The binder covered a surface of a SIP domain-containing protein from Vibrio made up of a stretch of helix, the loop that follows it, and an acidic loop running into a strand. The binder was a 121-residue nanobody (VHH), numbered here sequentially along the chain rather than by an antibody scheme. All structures and binding outcomes were computational predictions, and none was measured.

Target sequence: MKRKMTPKSLTVISTQKLSDSFLRIRFTGDDLQKMPEDCEGDYIKLIFNANGTTNIDDMSETGRPLMRTYTIRHFDSAALTLDVDFVLHDSQDQDGIASHWAQTAKAGDTIKIGGPGHSETIPFDLHDYVFVADMTSLPALAVTLTKLTPDAKGRAFIQIADASDKQELEAPQGIDIEWLLGDHQQPLLAKSVESLTSVPSNAGVWCACEFSQMRAVRRHVSDNWSCARENTYFSSYWKHGVTEDGHKALKRQDAESFNQA

Starting design: QVQLVESGGGLVQAGGSLRLSCAASGYTDDISSVGWFRQAPGKEREGVAAMRFEKGRPLYADSVKGRFTISRDKGKNTVYLQMDSLKPEDTATYYCAARLKGSSTSKYSQWGQGTQVTVSS

Modelled complex:
């Protein structure tokens, strides 16, 4: 449902390929003055016309724009800039309206956004953590790691498509980052979590990735670990072989079923 | 290419204060963040405070929050750890460490030799 708030208007000022599969777009705009100073890691919704363009002012027939959720990777209130990282995972793009737009965006292009929305998360001052991410959630994980207290320790499992997708991440010294190179159809994230032989009670678990892998990780944690519910976060960002709209429906149904169990 | 030297440790009574210094030399423009770590005998080394040079607020372990302050001087070649309201539990060897820009690892890769802090009751 659309909020009362007026969408913010942003202008592209630059794009930067981080790898063959990652693109960073830097935005500016006067509406960024309305953003909280601590909004890094929160989400925004990129707003598209149903016809695939960013001009939403002439939507008269359907009256319903398409919204795509992305992480605020960087925000600089003094420079009035906001960065968003986009995964560029294949060339067919029927349901990848945001990825396609990002690949063709150039300086001066405009887009409207909703938000920011505050992402649910885990406490940053726990001592032990397990992080699970893929390329779609890596921007959110990267910000989360910068917020942990220096005494944090644990493991981060991050699935990537190619070795060039590795990024320099700022994290506490005790967080061991494991980059898992492989095909999305292999359950590399779930297998890595299942291979952990011990996890301290009250460890934090942060998991954001593909739907089936998230569910496998959540099941394993629920069945085998003693983590307090308030110290866990599980979210699916996408599902292999399913449209974004189909995934939104599955995500809602899954959340309702898990909360009733 | 970056060298770190800690100083300012010593013996202090509980409730007292010390200021540790971490002097950086070499290619100091390569430093992206500095952390203070400590290790008591028989314990694992633990992070105490961290500061990113380009942005972000300093971060502290809960055990020292409100008592310790990490800061950087105007030359940007020295990072300090002001330690107030010291407790016997703070007794440890204190290390500063730097994370470098563009490194192939996310770990702190440059470490000082350490300075001893002893807090007597």
């Amino acid at each position: 449902m659309k909020r009362k708030m007026t969408p913010k208007s942003l202008t592209v000022i630059s794009t930067q390929k981080l790898s063959d599969s990652f693109l960073r777009i830097r935005f500016t705009g006067d509406d960024l003055q309305k953003m909280p100073e601590d909004c890094e890691g929160d989400y925004i919704k990129l707003i598209f016309n149903a016809n695939g363009t960013t001009n939403i002012d002439d939507m008269s027939e359907t009256g319903r724009p398409l919204m795509r959720t992305y992480t605020i990777r960087h925000f600089d209130s003094a420079a009035l800039t906001l960065d968003v990282d986009f995964v560029l995972h294949d060339s067919q793009d029927q349901d990848g309206i945001a990825s396609h737009w990002a690949q063709t965006a150039k300086a001066g292009d405009t887009i409207k956004i909703g938000g920011p929305g505050h992402s649910e998360t885990i406490p940053f001052d726990l001592h032990d953590y397990v992080f699970v991410a893929d390329m779609t959630s890596l921007p959110a994980l990267a910000v989360t790691l910068t917020k942990l207290t220096p005494d944090a320790k644990g493991r981060a499992f991050i699935q990537i498509a190619d070795a060039s997708d590795k990024q320099e991440l700022e994290a506490p010294q005790g967080i061991d980052i494991e980059w898992l190179l492989g095909d999305h159809q292999q359950p590399l994230l779930a297998k890595s979590v299942e291979s952990l032989t011990s996890v301290p009670s009250n460890a934090g678990v942060w998991c954001a990735c593909e739907f089936s892998q998230m569910r496998a990780v959540r099941r394993h944690v629920s069945d085998n670990w003693s983590c307090a519910r308030e110290n866990t976060y599980f979210s699916s960002y996408w599902k292999h072989g399913v449209t974004e709209d189909g995934h939104k429906a599955l995500k809602r149904q899954d959340a309702e079923s898990f909360n009733q169990a | 290419q970056v060298q770190l030297v800690e100083s300012g440790g010593g013996l202090v009574q509980a409730g007292g204060s010390l200021r540790l210094s971490c002097a950086a030399s070499g290619y100091t423009d390569d430093i992206s963040s500095v952390g203070w770590f400590r290790q008591a005998p028989g314990k694992e080394r633990e992070g105490v405070a961290a500061m990113r040079f380009e942005k972000g607020r300093p971060l502290y372990a809960d055990s020292v929050k409100g008592r310790f302050t990490i800061s950087r001087d105007k030359g940007k070649n020295t990072v300090y750890l002001q330690m107030d309201s010291l407790k016997p539990e703070d007794t440890a060897t204190y290390y500063c460490a730097a994370r470098l820009k563009g490194s192939s690892t996310s770990k702190y890769s440059q470490w000082g030799q350490g300075t001893q802090v002893t807090v007597s009751s």

In the starting model, the binder's CDR2 lay against target T146, K147 and P150, while CDR3 followed the target from E168 to D176. Framework residues F37 and W111 rested on target Q173. Each variant was made from the working design, the best design up to that point, and compared with it.

K101L replaced a CDR3 lysine that only grazed target E168. The modelled interface was likely worse than that of the working design. The leucine made equally little contact, and binder K107 lost its hydrogen bond to the backbone of target I175. A positive charge may suit this acidic loop even without a close pairing.

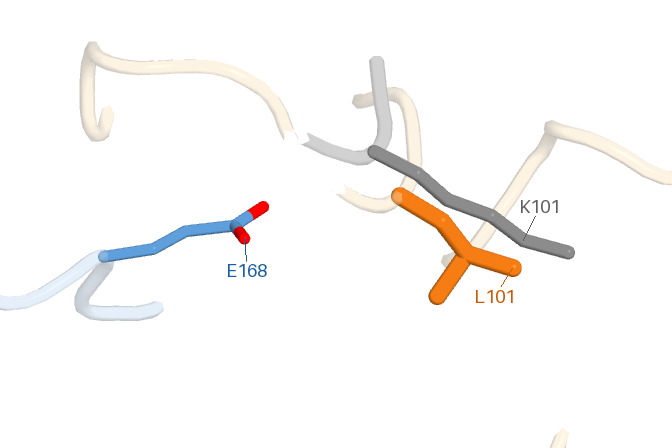
K101L beside target E168, with the old side chain in gray, the new one in orange and target residues in blue. Dashes in these pictures mark polar contacts in a single prediction; the text counts only contacts that most of the models share.

R52K+G102S changed a CDR2 arginine that packed against target T146 and E170 and formed a salt bridge with the latter, along with a CDR3 glycine whose backbone hydrogen-bonded to target E168. The pair was expected to weaken the complex greatly. K52 scarcely reached E170, S102 held no stable contact, and binder K55 lost its salt bridge with target E40. Lysine lacks arginine's flat guanidinium group, and serine allows fewer backbone conformations than glycine, so either could have been responsible.

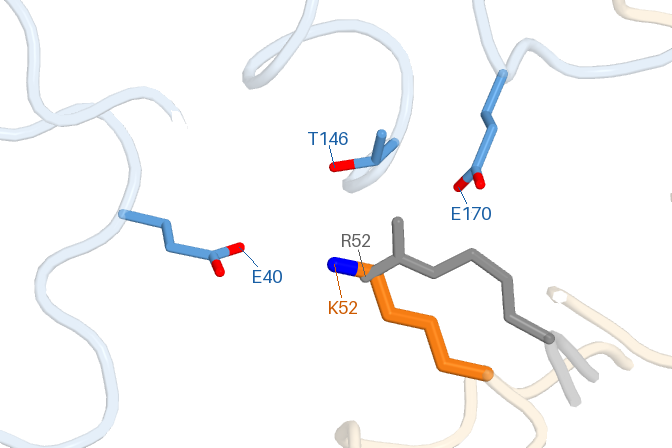
R52K with target E40, T146 and E170.

S32D altered a CDR1 serine at the edge of contact with target E170. Predicted binding was much poorer. The variant could not be placed on the target with confidence, plausibly because the new carboxylate would be repelled by the glutamate.

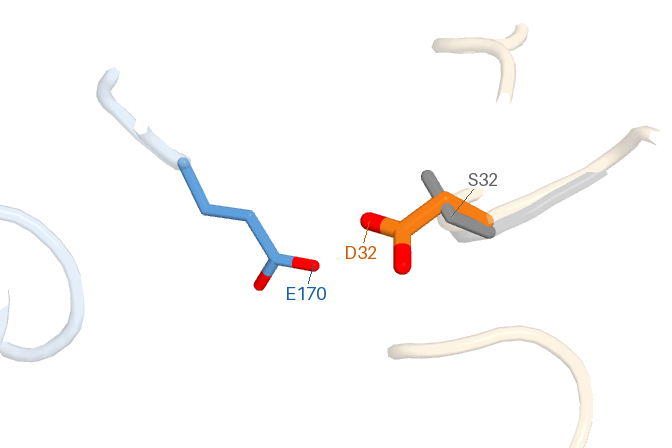
S32D near target E170, with the variant laid onto the earlier design's pose.

K107Y replaced a CDR3 lysine that formed a salt bridge with target D176, packed against Q173 and hydrogen-bonded to the backbone of Q173 and I175. Compared with the working design, it was predicted to reduce affinity sharply. No reliable binding pose emerged. Tyrosine cannot supply the charge, and its rigid ring probably fitted poorly where the flexible lysine had reached the target backbone.

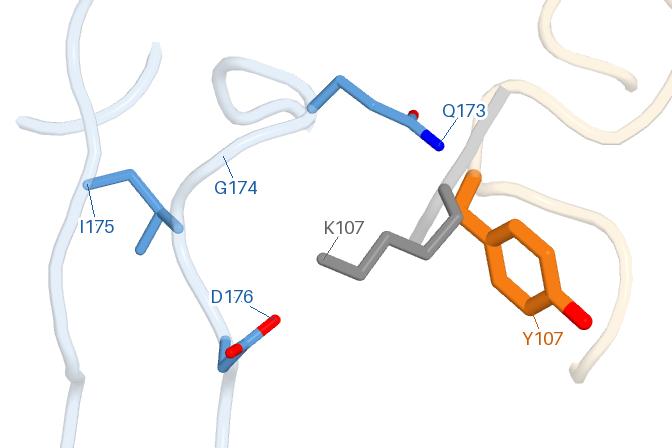
K107Y with target Q173, G174, I175 and D176, the variant laid onto the earlier design's pose.

R52Y exchanged the arginine lying against target T146 and E170 for an aromatic residue. The predicted interface was far better, and this variant became the working design. Y52 packed against the same residues without the salt bridge, suggesting that a broad ring suited this site better than a charge pair did. Elsewhere, binder S32 gained a hydrogen bond to target E168 and binder S104 settled against target K166. The gain came even though binder E54 now lay near the like charge of target E170, and K107 lost its packing on target Q173 and its bond to I175.

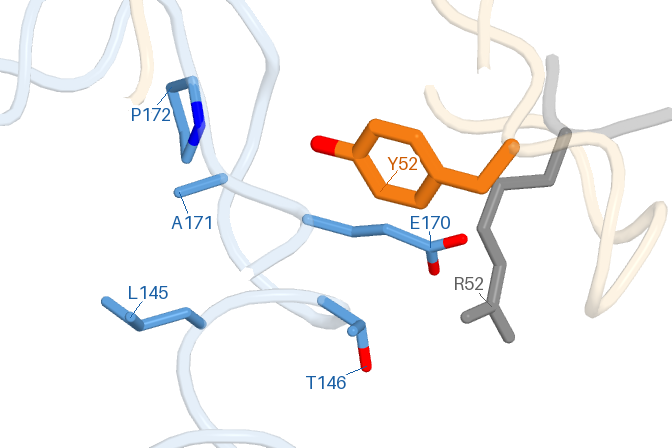
R52Y among target L145, T146, E170, A171 and P172.

Y52N+E54R changed both that tyrosine and the CDR2 glutamate near target E170. It was expected to weaken the complex substantially. N52 hydrogen-bonded to E170 and packed against it but did not reach target T146, while R54 found no lasting partner. The contacts of binder S32 and S104 were also lost. Removing the like-charge pairing evidently did not compensate, perhaps because asparagine was too small to stand in for the ring, although the mutations were not tested separately.

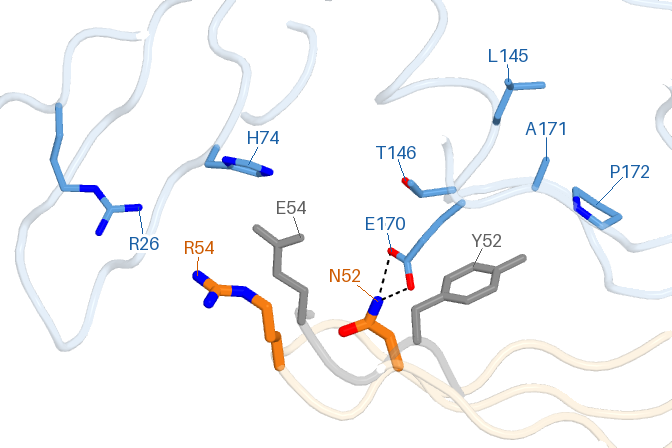
Y52N+E54R with target residues including H74, T146, E170 and P172.

A50P altered an alanine at the start of CDR2 that packed against target P150. The result was much poorer predicted binding. The model gave no dependable pose. Proline restricts the backbone and removes an amide hydrogen, which may have distorted the strand supporting CDR2.

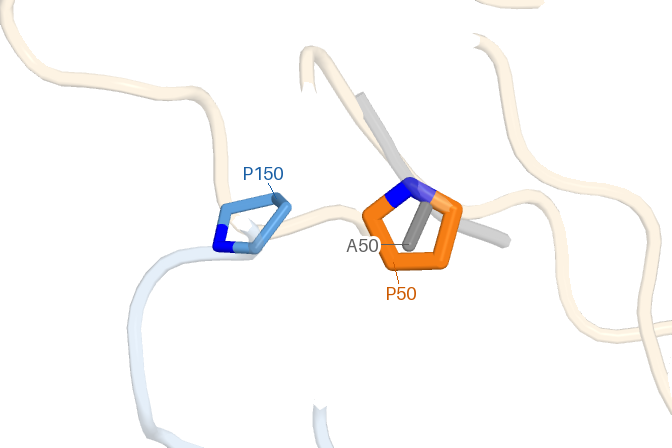
A50P beside target P150, with the variant laid onto the earlier design's pose.

S109T changed a CDR3 serine that had no consistent contact with the target. It was predicted to leave affinity about the same, and the working design was retained. The threonine also stayed clear of the target, which probably explained the tolerance, although binder S106 picked up packing against target A171.

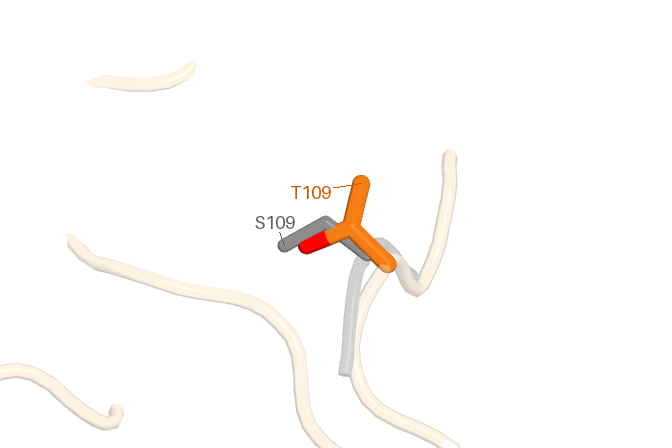
S109T, with no target residue close enough to be drawn.

S106T modified a CDR3 serine that, in the working design, hydrogen-bonded to the backbone of target Q173 and I175 and packed against I177. The modelled interface was likely about equal to that of the working design, and the mutation was not carried forward. Threonine kept these contacts, presumably because it retains the hydroxyl. Both it and binder K107 gained packing against target Q173, with no evident benefit.

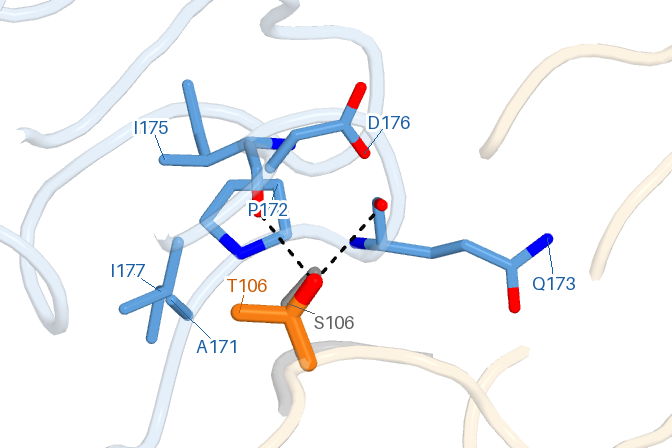
S106T with target residues including Q173, I175, D176 and I177.

Y52M+E54H replaced the tyrosine on target T146 and E170 and the glutamate close to E170. The complex was expected to be far weaker. No binding mode could be assigned with confidence. A flexible methionine may have been a poor substitute for the flat ring, but the histidine could also have contributed.

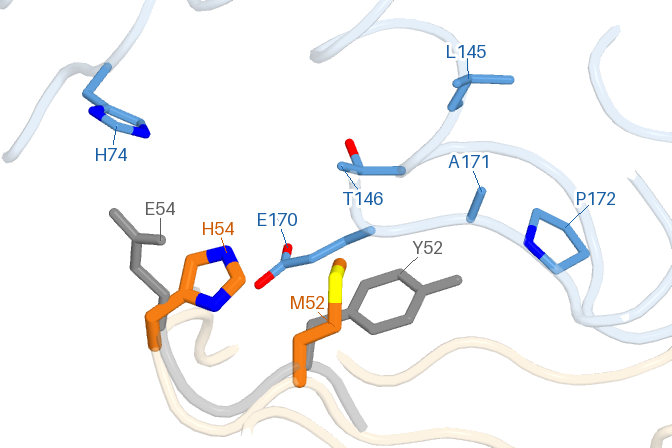
Y52M+E54H with target residues including H74, T146 and E170, the variant laid onto the earlier design's pose.

Y52R+K55H returned arginine to the site on target T146 and E170 and replaced the CDR2 lysine that formed a salt bridge with target E40. On balance, predicted binding was poorer. R52 formed salt bridges with both E40 and E170 but did not pack against T146, and H55 made no persistent contact. The contacts of binder S32 with target E168 and binder S104 with target K166 disappeared. This was consistent with packing mattering more than charge at position 52, though the loss of K55 was not isolated.

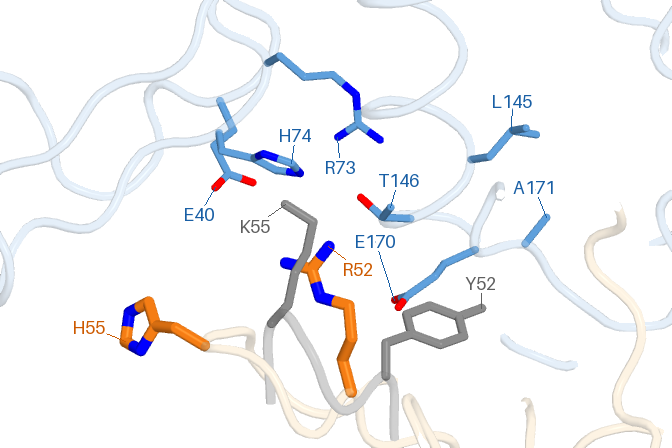
Y52R+K55H with target residues including E40, H74, T146 and E170.

T105I changed a CDR3 threonine that lightly brushed target L169 and I177. Relative to the working design, it was predicted to reduce affinity. Despite those hydrophobic neighbours, the isoleucine made no stable contact. Binder S106 and K107 gained contacts, but S32 lost its bond to target E168 and S104 lost its hold on target K166 and W179. The cost may therefore have come from a shift in the loop.

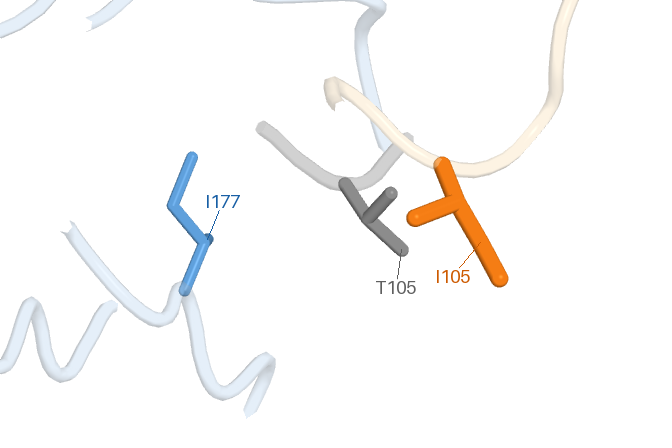
T105I near target I177.

Y52H+K107Y replaced the tyrosine against target T146 and E170 and the lysine that engaged target D176 and the Q173 backbone. The predicted interface was far worse than that of the working design. The variant had no trustworthy pose. Because K107Y alone had had the same effect on the starting design, the result said little about histidine at position 52.

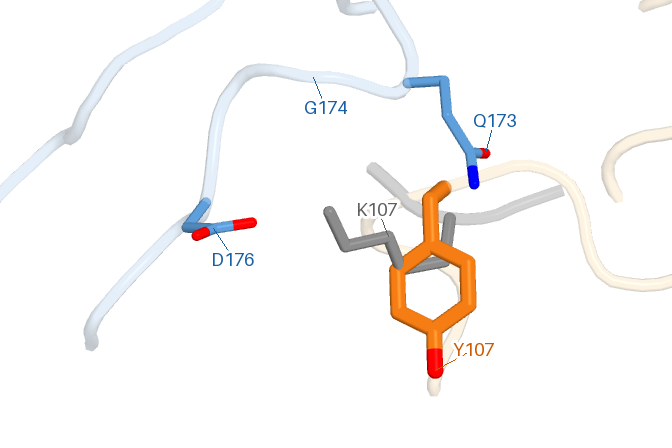
K107Y with target Q173, G174 and D176, the variant laid onto the earlier design's pose.

Y52R+R99N changed the tyrosine on target T146 and E170 together with a CDR3 arginine that, in the working design, made only glancing contact with target L169 and E170. It was expected to weaken the complex severely. Its position on the target was left uncertain. Reversing R52Y probably accounted for much of the loss, but the starting design had adopted a pose with R52, so R99 likely also mattered, perhaps as a positive charge beside the acidic loop.

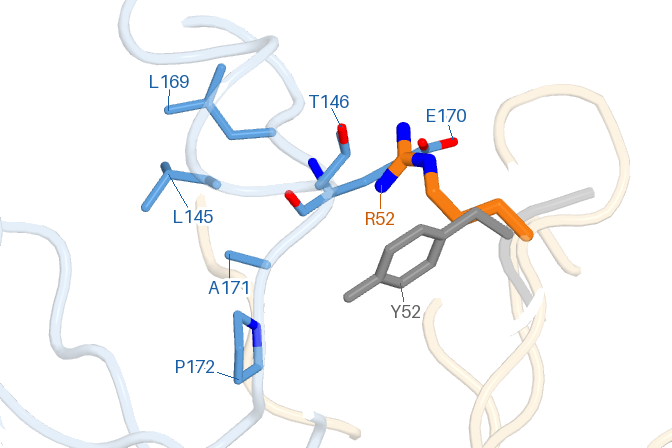
Y52R with target residues including T146, L169 and E170, the variant laid onto the earlier design's pose.

S104G+S109T altered a CDR3 serine that packed against target K166 and W179 and bonded to W179 through its backbone, plus the serine at 109 that lay away from the target. Predicted binding improved, and the variant became the working design. The backbones of binder G104 and S103 now hydrogen-bonded to target E168, whereas S32 no longer did. Binder S106 moved from the backbone of target Q173 and I175 to L169, and T109 remained out of contact. Since S109T alone had been neutral, S104G was the likely source of the gain, perhaps because glycine let the loop turn its backbone toward E168.

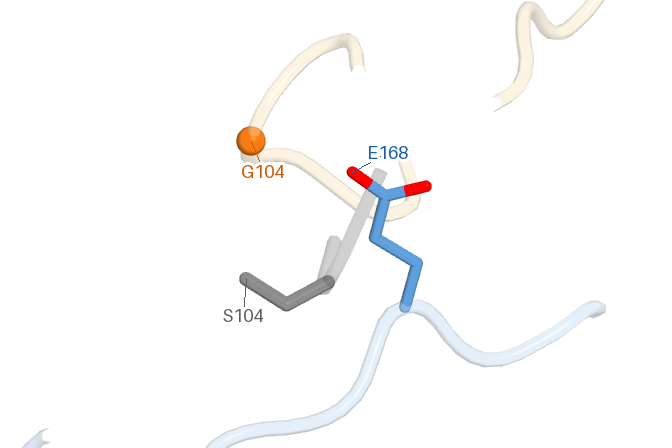
S104G beside target E168, with the old binder laid onto the new pose.

The best design overall thus carried R52Y+S104G+S109T. It had a confidently modelled interface and was predicted to bind far better than the starting design.

Final design: QVQLVESGGGLVQAGGSLRLSCAASGYTDDISSVGWFRQAPGKEREGVAAMYFEKGRPLYADSVKGRFTISRDKGKNTVYLQMDSLKPEDTATYYCAARLKGSGTSKYTQWGQGTQVTVSS

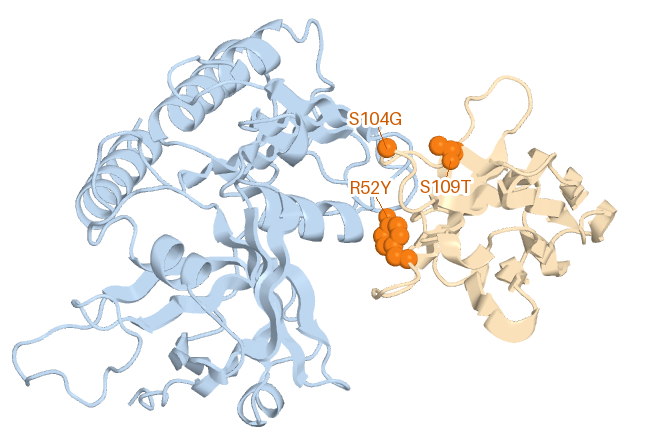
The whole final complex, with the target in pale blue, the binder in pale orange and the side chains that differ from the start as orange spheres.

Taken together, the predictions favored a tyrosine at binder position 52, packed against target T146 and E170, and a lysine at 107, reaching target D176 and the backbone of Q173 and I175. They also favored a flexible CDR3 tip, with G102, S103 and G104 offering backbone hydrogen bonds to target E168. Positive residues near the target's acidic groups appeared worth keeping, namely K55 by E40, R99 by E170 and K101 near E168, although only K101 was tested alone. The remaining packing came chiefly from binder A50 and L59 on target P150 and from binder F37, Y108 and W111 on target Q173. Serine and threonine served about equally at binder positions 106 and 109. The predictions argued against an acidic residue at 32, proline at 50, leucine at 101, isoleucine at 105, tyrosine at 107, and giving up the tyrosine at 52 to gain a salt bridge.